Scientist: The target is an NB-ARC domain-containing protein from Solanum.
Target sequence: MGGLGKTTLARKLYISPNIASSFPTHAWICVSQEYNKMDLLKTIIKSIQGCTKETLDLLERMAERDLEIYHHDLLKERKYLVVVDDVWHREAWESLKRAFPDSKNGSRVIITT
Starting antibody, heavy chain (HC) and light chain (LC), each numbered sequentially: VH: EVQLVESGGGLVQPGGSLRLSCAASGFNIDDRRMHWVRQAPGKGLEWVGWIFAGEGDTDYADSVKGRFTISADTSKNTAYLQMNSLRAEDTAVYYCARRFYGKAYWGQGTLVTVSS VL: DIQMTQSPSSLSASVGDRVTITCRASQDIEYFVAWYQQKPGKAPKLLIYSADLLVSGVPSRFSGSGSGTDFTLTISSLQPEDFATYYCQQDYDSEWTFGQGTKVEIK

Backbone model:
Amino acid sequence: MGGLGKTTLARKLYISPNIASSFPTHAWICVSQEYNKMDLLKTIIKSIQGCTKETLDLLERMAERDLEIYHHDLLKERKYLVVVDDVWHREAWESLKRAFPDSKNGSRVIITT
Amino acid sequence: EVQLVESGGGLVQPGGSLRLSCAASGFNIDDRRMHWVRQAPGKGLEWVGWIFAGEGDTDYADSVKGRFTISADTSKNTAYLQMNSLRAEDTAVYYCARRFYGKAYWGQGTLVTVSS
Amino acid sequence: DIQMTQSPSSLSASVGDRVTITCRASQDIEYFVAWYQQKPGKAPKLLIYSADLLVSGVPSRFSGSGSGTDFTLTISSLQPEDFATYYCQQDYDSEWTFGQGTKVEIK
Repeated sequence: MGGLGKTTLARKLYISPNIASSFPTHAWICVSQEYNKMDLLKTIIKSIQGCTKETLDLLERMAERDLEIYHHDLLKERKYLVVVDDVWHREAWESLKRAFPDSKNGSRVIITT
Repeated sequence: EVQLVESGGGLVQPGGSLRLSCAASGFNIDDRRMHWVRQAPGKGLEWVGWIFAGEGDTDYADSVKGRFTISADTSKNTAYLQMNSLRAEDTAVYYCARRFYGKAYWGQGTLVTVSS
Repeated sequence: DIQMTQSPSSLSASVGDRVTITCRASQDIEYFVAWYQQKPGKAPKLLIYSADLLVSGVPSRFSGSGSGTDFTLTISSLQPEDFATYYCQQDYDSEWTFGQGTKVEIK
């Protein structure tokens, strides 16, 4: 059983029917002290496209900039909600934000601390 | 093989209407945005708008807002550009196109001539 | 709207010449620029994406550079098949904006 603090409440809001209907593309990302940008971006891509062998093989070959571009392009075409949880350091968000397009369609990135 | 094929171009009077089609094969049009881009004779490329059929969203260039409507029929894997209140400056070759990552696909274009 | 200002509008060069085309964005667009080649009567063809990434199958004489607001397409040794009009395109947001085009003519 997970904790019932801020993360648990935010998670319950994230999976609510209203959020799911408003944001067909949605993902929850936890940024821990062991931050790994490439793993977080791959997690979002897998959440959107699934875990086919082709997707996994492609992602494992990508350098960081290629992964940023792929992630940016994938989200640019979608109305998305991505929650970036436990942002302990501003550097983590600064390194991630280039991969998140401004789609001008109500897409949201929510950052928690 | 991904292919995009435009059709429906022709000669039309100012103030008239015309509907263009973009038939897609090799992918589902509800998976990615489809863009319309036009090119007046001897001129550069001008973005017209896009549709994302998967989410039901559209957007338009200011020069065509209120006059042009982009729609899709996912059962036919086809996007449409409905052009109303046509003007002489709408004369162009109209392309449908898509981009993702390092890939781009364009149709061959269809000519629309707006003339008396 | 992001505006893309491309120069020159046209140029003449000889086979073997180095050709440089520039494009300036009206705001910082990081590296989200594409370059297209268009031959008469044909649709545009993607050459470069994300400022400097070469599309598979495009000859290595084509290269891109730049970030922020200033971008460059270079053809290191012009070939006869490179007669075309070249366009930059911002790929930063969901609206596409093209430069005005640069027509490359062989002397």
Nothing here has been measured in a lab: the structures are predicted, and each effect is called from a structure prediction model's score for the interface.

Scientist: If LC D52->I + LC D91->Q were made, would binding to the target suffer?

Colleague: Yes, predicted binding would suffer badly, so the template stays as it is. In the template, D52 in CDR-L2 forms a salt bridge with the target's R65. D91 in CDR-L3 forms one with the target's K76, and its backbone hydrogen-bonds to K76 too, although the target's acidic D73 is close by. The mutant has no reliable predicted pose, so its new contacts can't be read. A likely reason is that both mutations remove a negative charge facing a positive target residue, but the pair can't be separated.

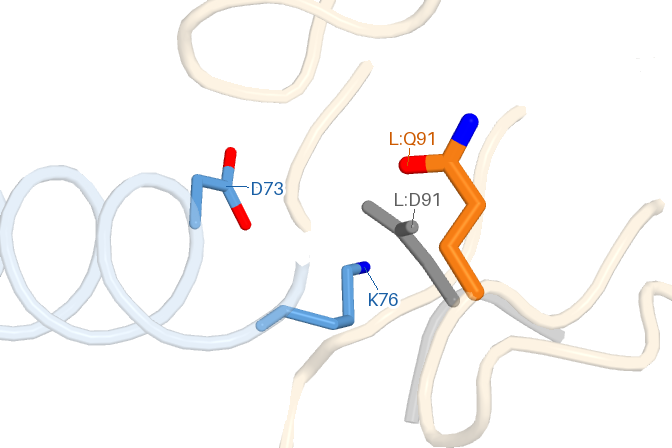
LC D91->Q laid onto the earlier design's pose, near the target's D73 and K76, with the old side chain gray, the new one orange and the target's residues blue. The close-ups each come from a single predicted structure, whose polar contacts are dashed; the description keeps to bonds found in a majority of the models.

Scientist: Is LC D91->S + LC Y92->F harmful or helpful?

Colleague: Harmful, apparently, and by a large margin in the predictions. The template is kept. D91 again loses its charge, this time to a small polar serine. Its neighbour Y92, also in CDR-L3, only grazes the target's H72 and K76 in the template. The model again gives no pose to trust for the mutant. Losing the acid opposite K76 is a plausible cause, though Y92->F came along with it.

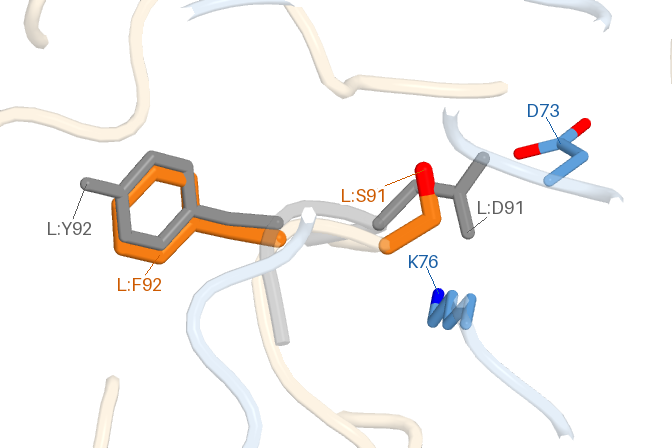
LC D91->S and LC Y92->F, with the target's D73 and K76.

Scientist: Would LC D52->T + LC E95->K make the binder better?

Colleague: Probably not; it looks worse in the predictions, and the template doesn't change. T52 still hydrogen-bonds to the target's R65, but the salt bridge is gone. E95, in CDR-L3, sits at the edge of the target's K104, and K95 makes no steady contact. Elsewhere, LC E30 no longer packs against the target's R98, and LC D93 loses its salt bridge with K104. One inference covers both mutations: each gives up negative charge near a basic target residue.

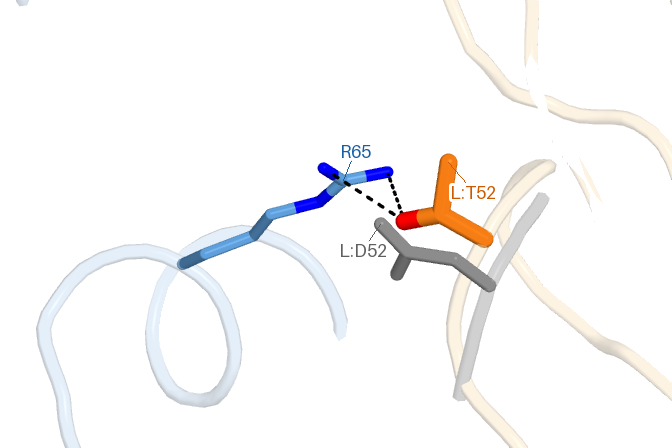
LC D52->T beside the target's R65.

Scientist: How is the thermodynamic favourability of binding affected by LC Y31->E + LC S94->P?

Colleague: It is about unaffected, as predicted, and the template carries on without these mutations. That is surprising from the contacts. Y31, in CDR-L1, lies against the target's R65, I69 and R98 and hydrogen-bonds to E68, whereas E31 has only a marginal contact with R65. P94, in CDR-L3, stays near K76 but leaves S103. LC E30 also loses R98. In return, LC L53 now packs against R65 and HC R32 hydrogen-bonds to the target's Q49. Those gains may offset the losses, but the contacts don't settle it.

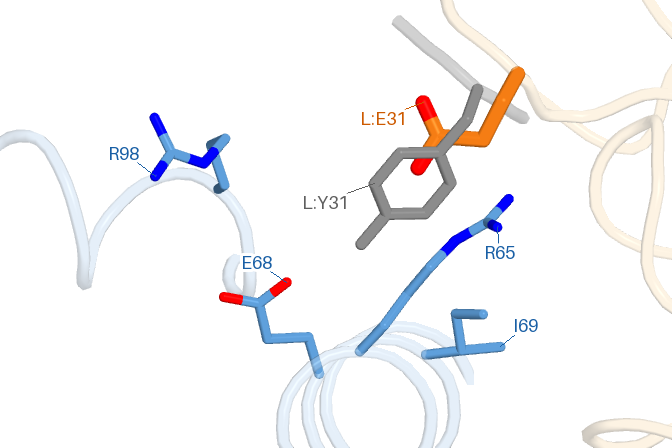
LC Y31->E, with the target's R65, E68, I69 and R98.

Scientist: Any binding penalty from HC R32->K + HC F100->H?

Colleague: Yes, a predicted penalty, so neither mutation is kept. R32, in CDR-H1, packs against the target's E77 and forms a salt bridge with it. K32 keeps the positive charge but is left only with the target's like-charged R78 nearby. F100, in CDR-H3, packs on Y70, D73 and L74, while H100 merely skims D73 and E77. Histidine's smaller, more polar ring probably suits that patch less well, though the share of each mutation is unknown.

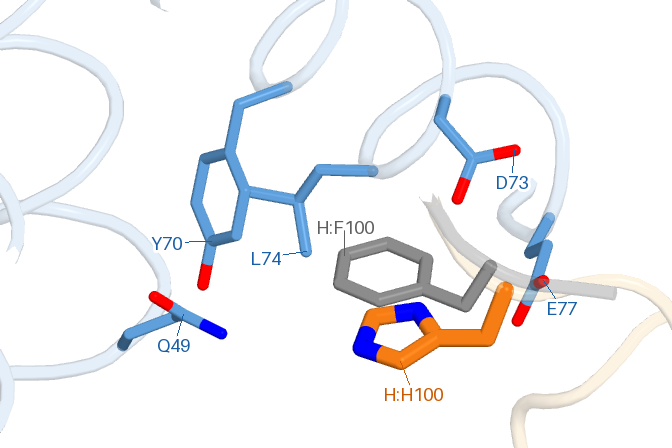
HC F100->H, with the target's Q49, Y70, D73, L74 and E77.

Scientist: What consequence does HC R33->M + LC F32->W have for the binding of the binder to the target?

Colleague: Binding becomes stronger, according to the predictions, and this mutant becomes the template. R33, in CDR-H1, packs on the target's E77 and hydrogen-bonds to the backbone of K76. M33 keeps the packing and drops that hydrogen bond. F32, in CDR-L1, packs on H72 alone, whereas W32 reaches I69 as well, and LC Y49 in the framework now touches I69 too. The larger aromatic surface may be what helps, but the two mutations weren't tested apart.

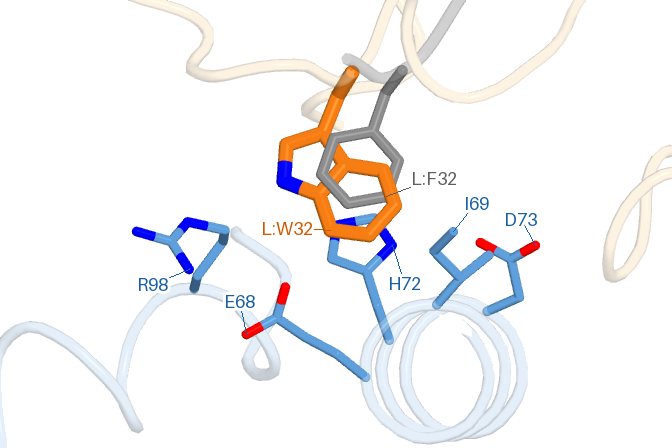
LC F32->W, with the target's E68, I69, H72, D73 and R98.

Scientist: If LC S50->N + LC S94->D were made on this new template, would binding suffer?

Colleague: Yes, it is predicted to suffer, and the template stays. The contacts don't say why. N50, in CDR-L2, keeps S50's backbone hydrogen bond to the target's R65 and its packing on I69. D94 stays at the fringe of K76 and S103, now near K104 too. Three salt bridges even appear: HC D31 with R78, HC R32 with E77, and LC E30 with the target's R98. The only listed loss is LC Y49's packing on I69.

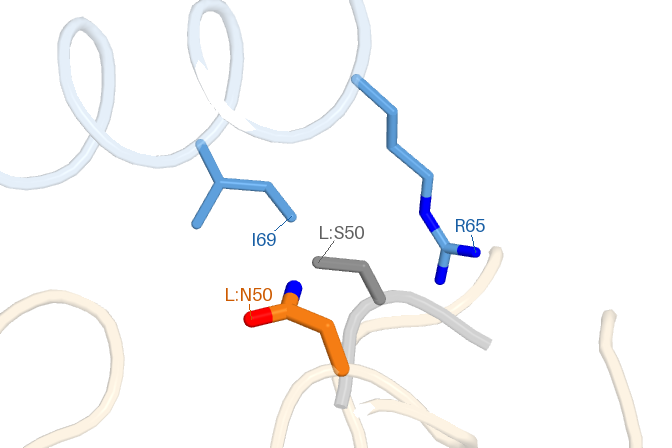
LC S50->N, with the target's R65 and I69.

Scientist: Is HC D31->E + HC D57->T + LC E30->D + LC V33->L harmful or helpful?

Colleague: Helpful, apparently, so all four predicted changes enter the template. The clearest difference is in CDR-L1: E30 only packs on the target's R98, while D30 packs and forms a salt bridge. LC W32 also gains a hydrogen bond to the backbone of R98, though LC Y31 lets go of I69. E31, in CDR-H1, stays as marginal to E77 and R78 as D31 was. Positions 57 in CDR-H2 and 33 in CDR-L1 have no steady target contact before or after. The firmer hold on R98 may contribute, but no single mutation is isolated.

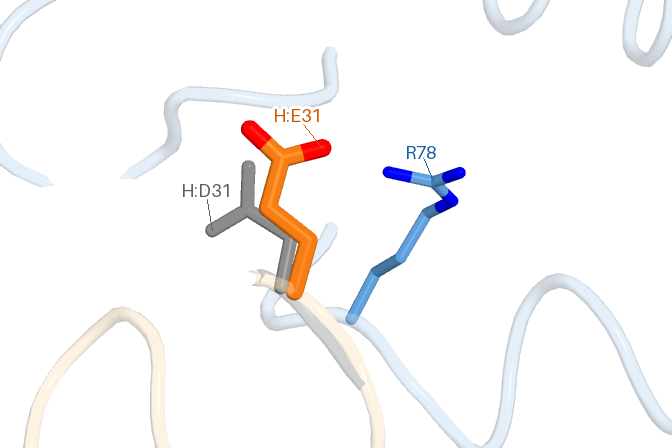
HC D31->E near the target's R78.

Scientist: Would LC V55->Q + LC E95->D make the binder better?

Colleague: Probably not; it looks unchanged in the predictions, and the template stays put. Position 55, in CDR-L2, has no steady target contact with either side chain. E95 forms a salt bridge with the target's K104 in this template, and D95 still packs against it. Keeping the acidic charge there plausibly explains why so little changes.

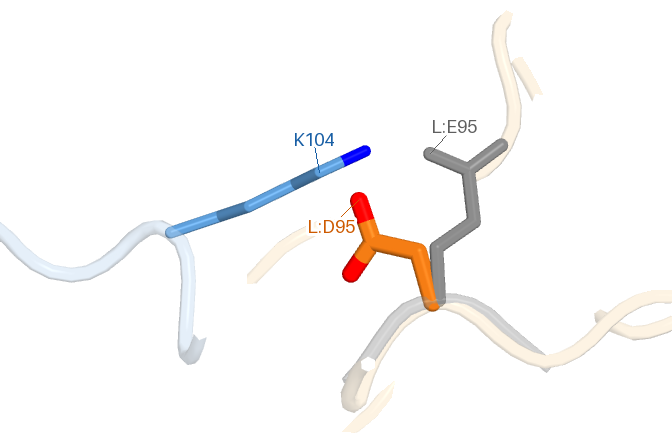
LC E95->D beside the target's K104.

Scientist: How is the thermodynamic favourability of binding affected by LC Y31->W + LC S50->Y?

Colleague: It goes down, the model predicts, and the template is retained. W31 holds on to the target's R98 but gives up R65 and the hydrogen bond to E68. Y50 picks up that E68 bond and packs on R65 and I69, yet loses S50's backbone hydrogen bond to R65. LC W32 also loses its bond to the backbone of R98. Perhaps two larger side chains crowd this area, so new contacts come at the expense of old ones.

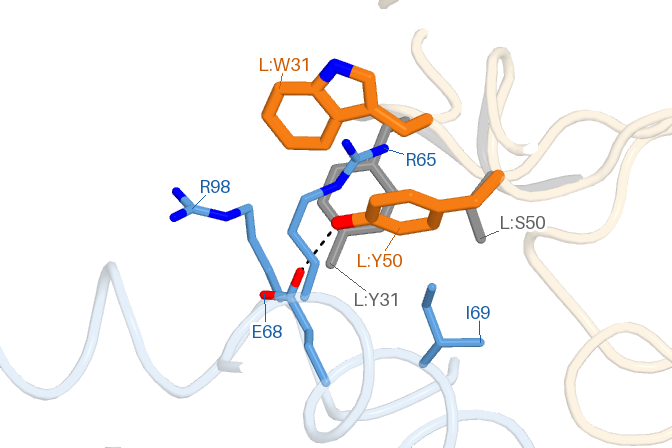
LC S50->Y and LC Y31->W, with the target's R65, E68, I69 and R98.

Scientist: Any binding penalty from HC F100->M + LC S50->D?

Colleague: Yes, a large one in the predictions, and the template is untouched. F100's packing on the target's Y70, D73 and L74 and S50's contacts with R65 and I69 are what is at stake. The mutant's pose is too uncertain to show what replaces them. D50 would bring a negative charge towards basic R65, which doesn't rescue the pair. Methionine is greasy but not aromatic, so losing the ring at 100 is one possible cause.

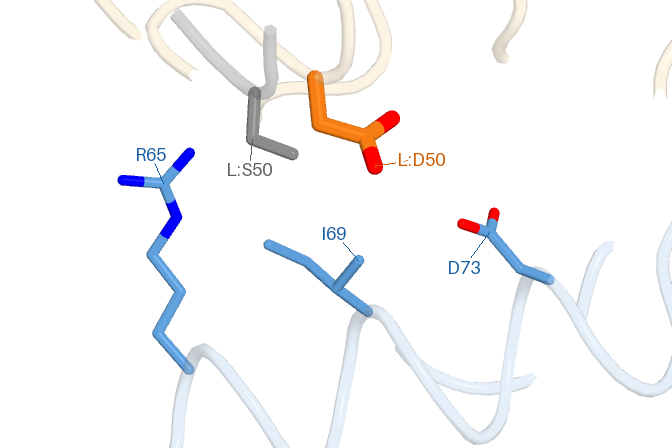
LC S50->D, with the target's R65, I69 and D73.

Scientist: What consequence does LC L53->D + LC D93->W have for binding?

Colleague: Binding becomes weaker, by prediction, so the template keeps L53 and D93. L53, in CDR-L2, packs on the target's R65. D53 swaps that for a salt bridge, but it also sits near the acidic D66. W93, in CDR-L3, keeps D93's backbone hydrogen bond to K76 and its packing on D102, adds a hydrogen bond to D102, and replaces the salt bridge with K104 by packing. LC E95 now packs on K104, while LC W32 loses the backbone of R98. Repulsion from D66 and the lost charge pair at K104 are both plausible costs.

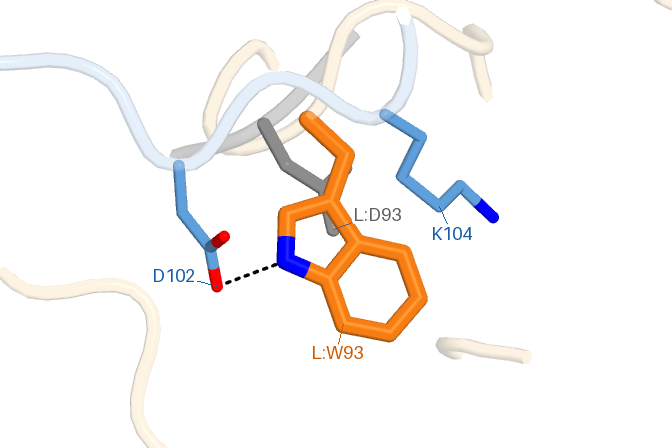
LC D93->W, with the target's D102 and K104.

Scientist: If HC F52->P + HC F100->R were made, would binding suffer?

Colleague: Yes, it would be expected to suffer, and the template remains. F52, in CDR-H2, packs on the target's E77 and R78, but P52 only brushes E77. R100 is reduced to a marginal contact with D73, without F100's packing on Y70 and L74. HC M33 gains K76, and LC D93 loses its backbone hydrogen bond there. The likely cost is the loss of two aromatic side chains, in unknown proportion.

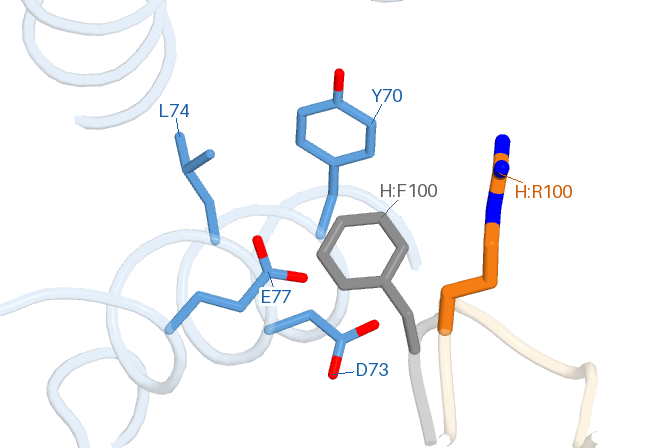
HC F100->R, with the target's Y70, D73, L74 and E77.

Scientist: Is HC R99->H + LC S94->L harmful or helpful?

Colleague: Neither, apparently; the prediction is about level, and the template doesn't take them up. R99, in CDR-H3, is marginal to the target's E77, and H99 is marginal to D73. L94 does pack on K76 and S103, where S94 had only slight contact, and HC F100 adds E77. The contacts don't explain why this extra packing brings no predicted gain.

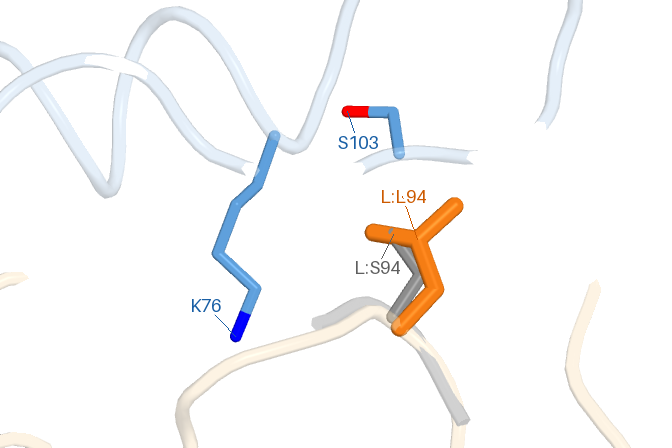
LC S94->L, with the target's K76 and S103.

Scientist: Would HC T58->I + LC V55->Q make the binder better?

Colleague: Probably, yes, on the predictions, and both mutations join the template. Neither position, 58 in CDR-H2 or 55 in CDR-L2, has steady target contact before or after, so any effect is indirect. HC E55 gains hydrogen bonds to the target's T25 and the backbone of K79, plus packing on R78. Against that, HC R98 loses a salt bridge with E77, and LC D93 loses its links to K76 and K104. V55->Q made little difference alongside E95->D, which points towards T58->I without proving it.

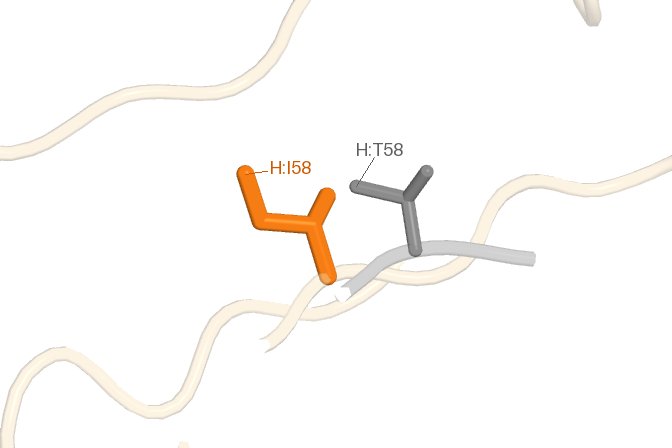
HC T58->I, with no target residue close enough to be drawn.

Scientist: How is the thermodynamic favourability of binding affected by HC Y101->I + LC D93->K?

Colleague: It goes down, as predicted, and the template stands. Y101, in CDR-H3, packs on the target's M62, D66, I69 and Y70, and its backbone hydrogen-bonds to D73. I101 keeps that bond and packs on I69, Y70 and D73, but loses M62 and D66. K93 packs on D102 while facing like-charged K104. LC Y92 gains D102, and HC R32 and R99 move away from like charges, which evidently isn't enough. A smaller side chain at 101 and a misplaced positive charge at 93 are both plausible causes.

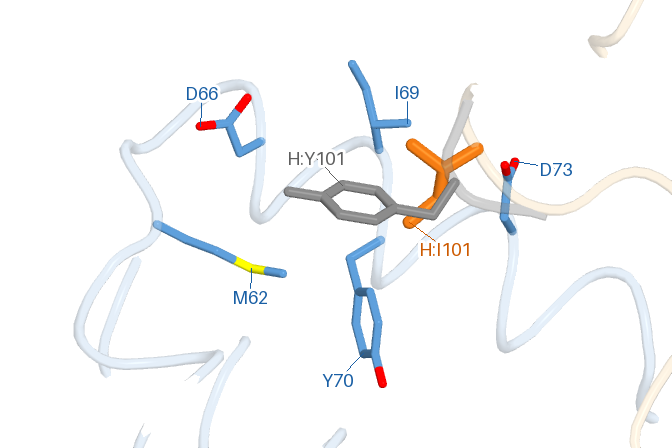
HC Y101->I, with the target's M62, D66, I69, Y70 and D73.

Scientist: Which design is the overall best, then?

Colleague: The template that gained HC T58->I + LC V55->Q. It is predicted to be far better than the start, with moderate confidence in its interface. It also carries HC D31->E, R33->M and D57->T, and LC E30->D, F32->W and V33->L.
Final design: VH: EVQLVESGGGLVQPGGSLRLSCAASGFNIDERMMHWVRQAPGKGLEWVGWIFAGEGTIDYADSVKGRFTISADTSKNTAYLQMNSLRAEDTAVYYCARRFYGKAYWGQGTLVTVSS VL: DIQMTQSPSSLSASVGDRVTITCRASQDIDYWLAWYQQKPGKAPKLLIYSADLLQSGVPSRFSGSGSGTDFTLTISSLQPEDFATYYCQQDYDSEWTFGQGTKVEIK

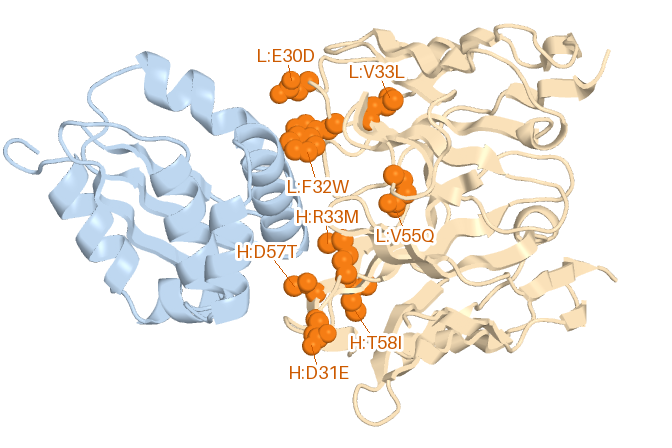
The whole final complex, with the target pale blue, the binder pale orange, and the side chains that differ from the start as orange spheres.

Scientist: So what does this target want from a binder?

Colleague: The predictions favor acids facing its basic residues: LC D52 for R65, LC D91 for K76 and LC D30 for R98. Every mutant that neutralizes D52 or D91 scores worse, though always with a second mutation. Near K104, keep an acid at LC 95 and avoid lysine at LC 93 or 95.

They also favor aromatic side chains on the heavy chain: F100 over Y70, D73 and L74, F52 over E77 and R78, and Y101 over M62 to Y70. Histidine, methionine and arginine at 100 all appear in worse mutants. HC R32 suits E77, and lysine looks like a poor substitute.

On the light chain, a broad aromatic at 32 suits I69 and H72. Keep S50 small: asparagine, tyrosine and aspartate there all come with losses, never tested alone. Y31 makes good contacts but may be replaceable, since glutamate in its place came out about level. Finally, don't just count contacts: added packing at LC 94 brought no predicted gain, while a mutant changed only at two non-contact positions did.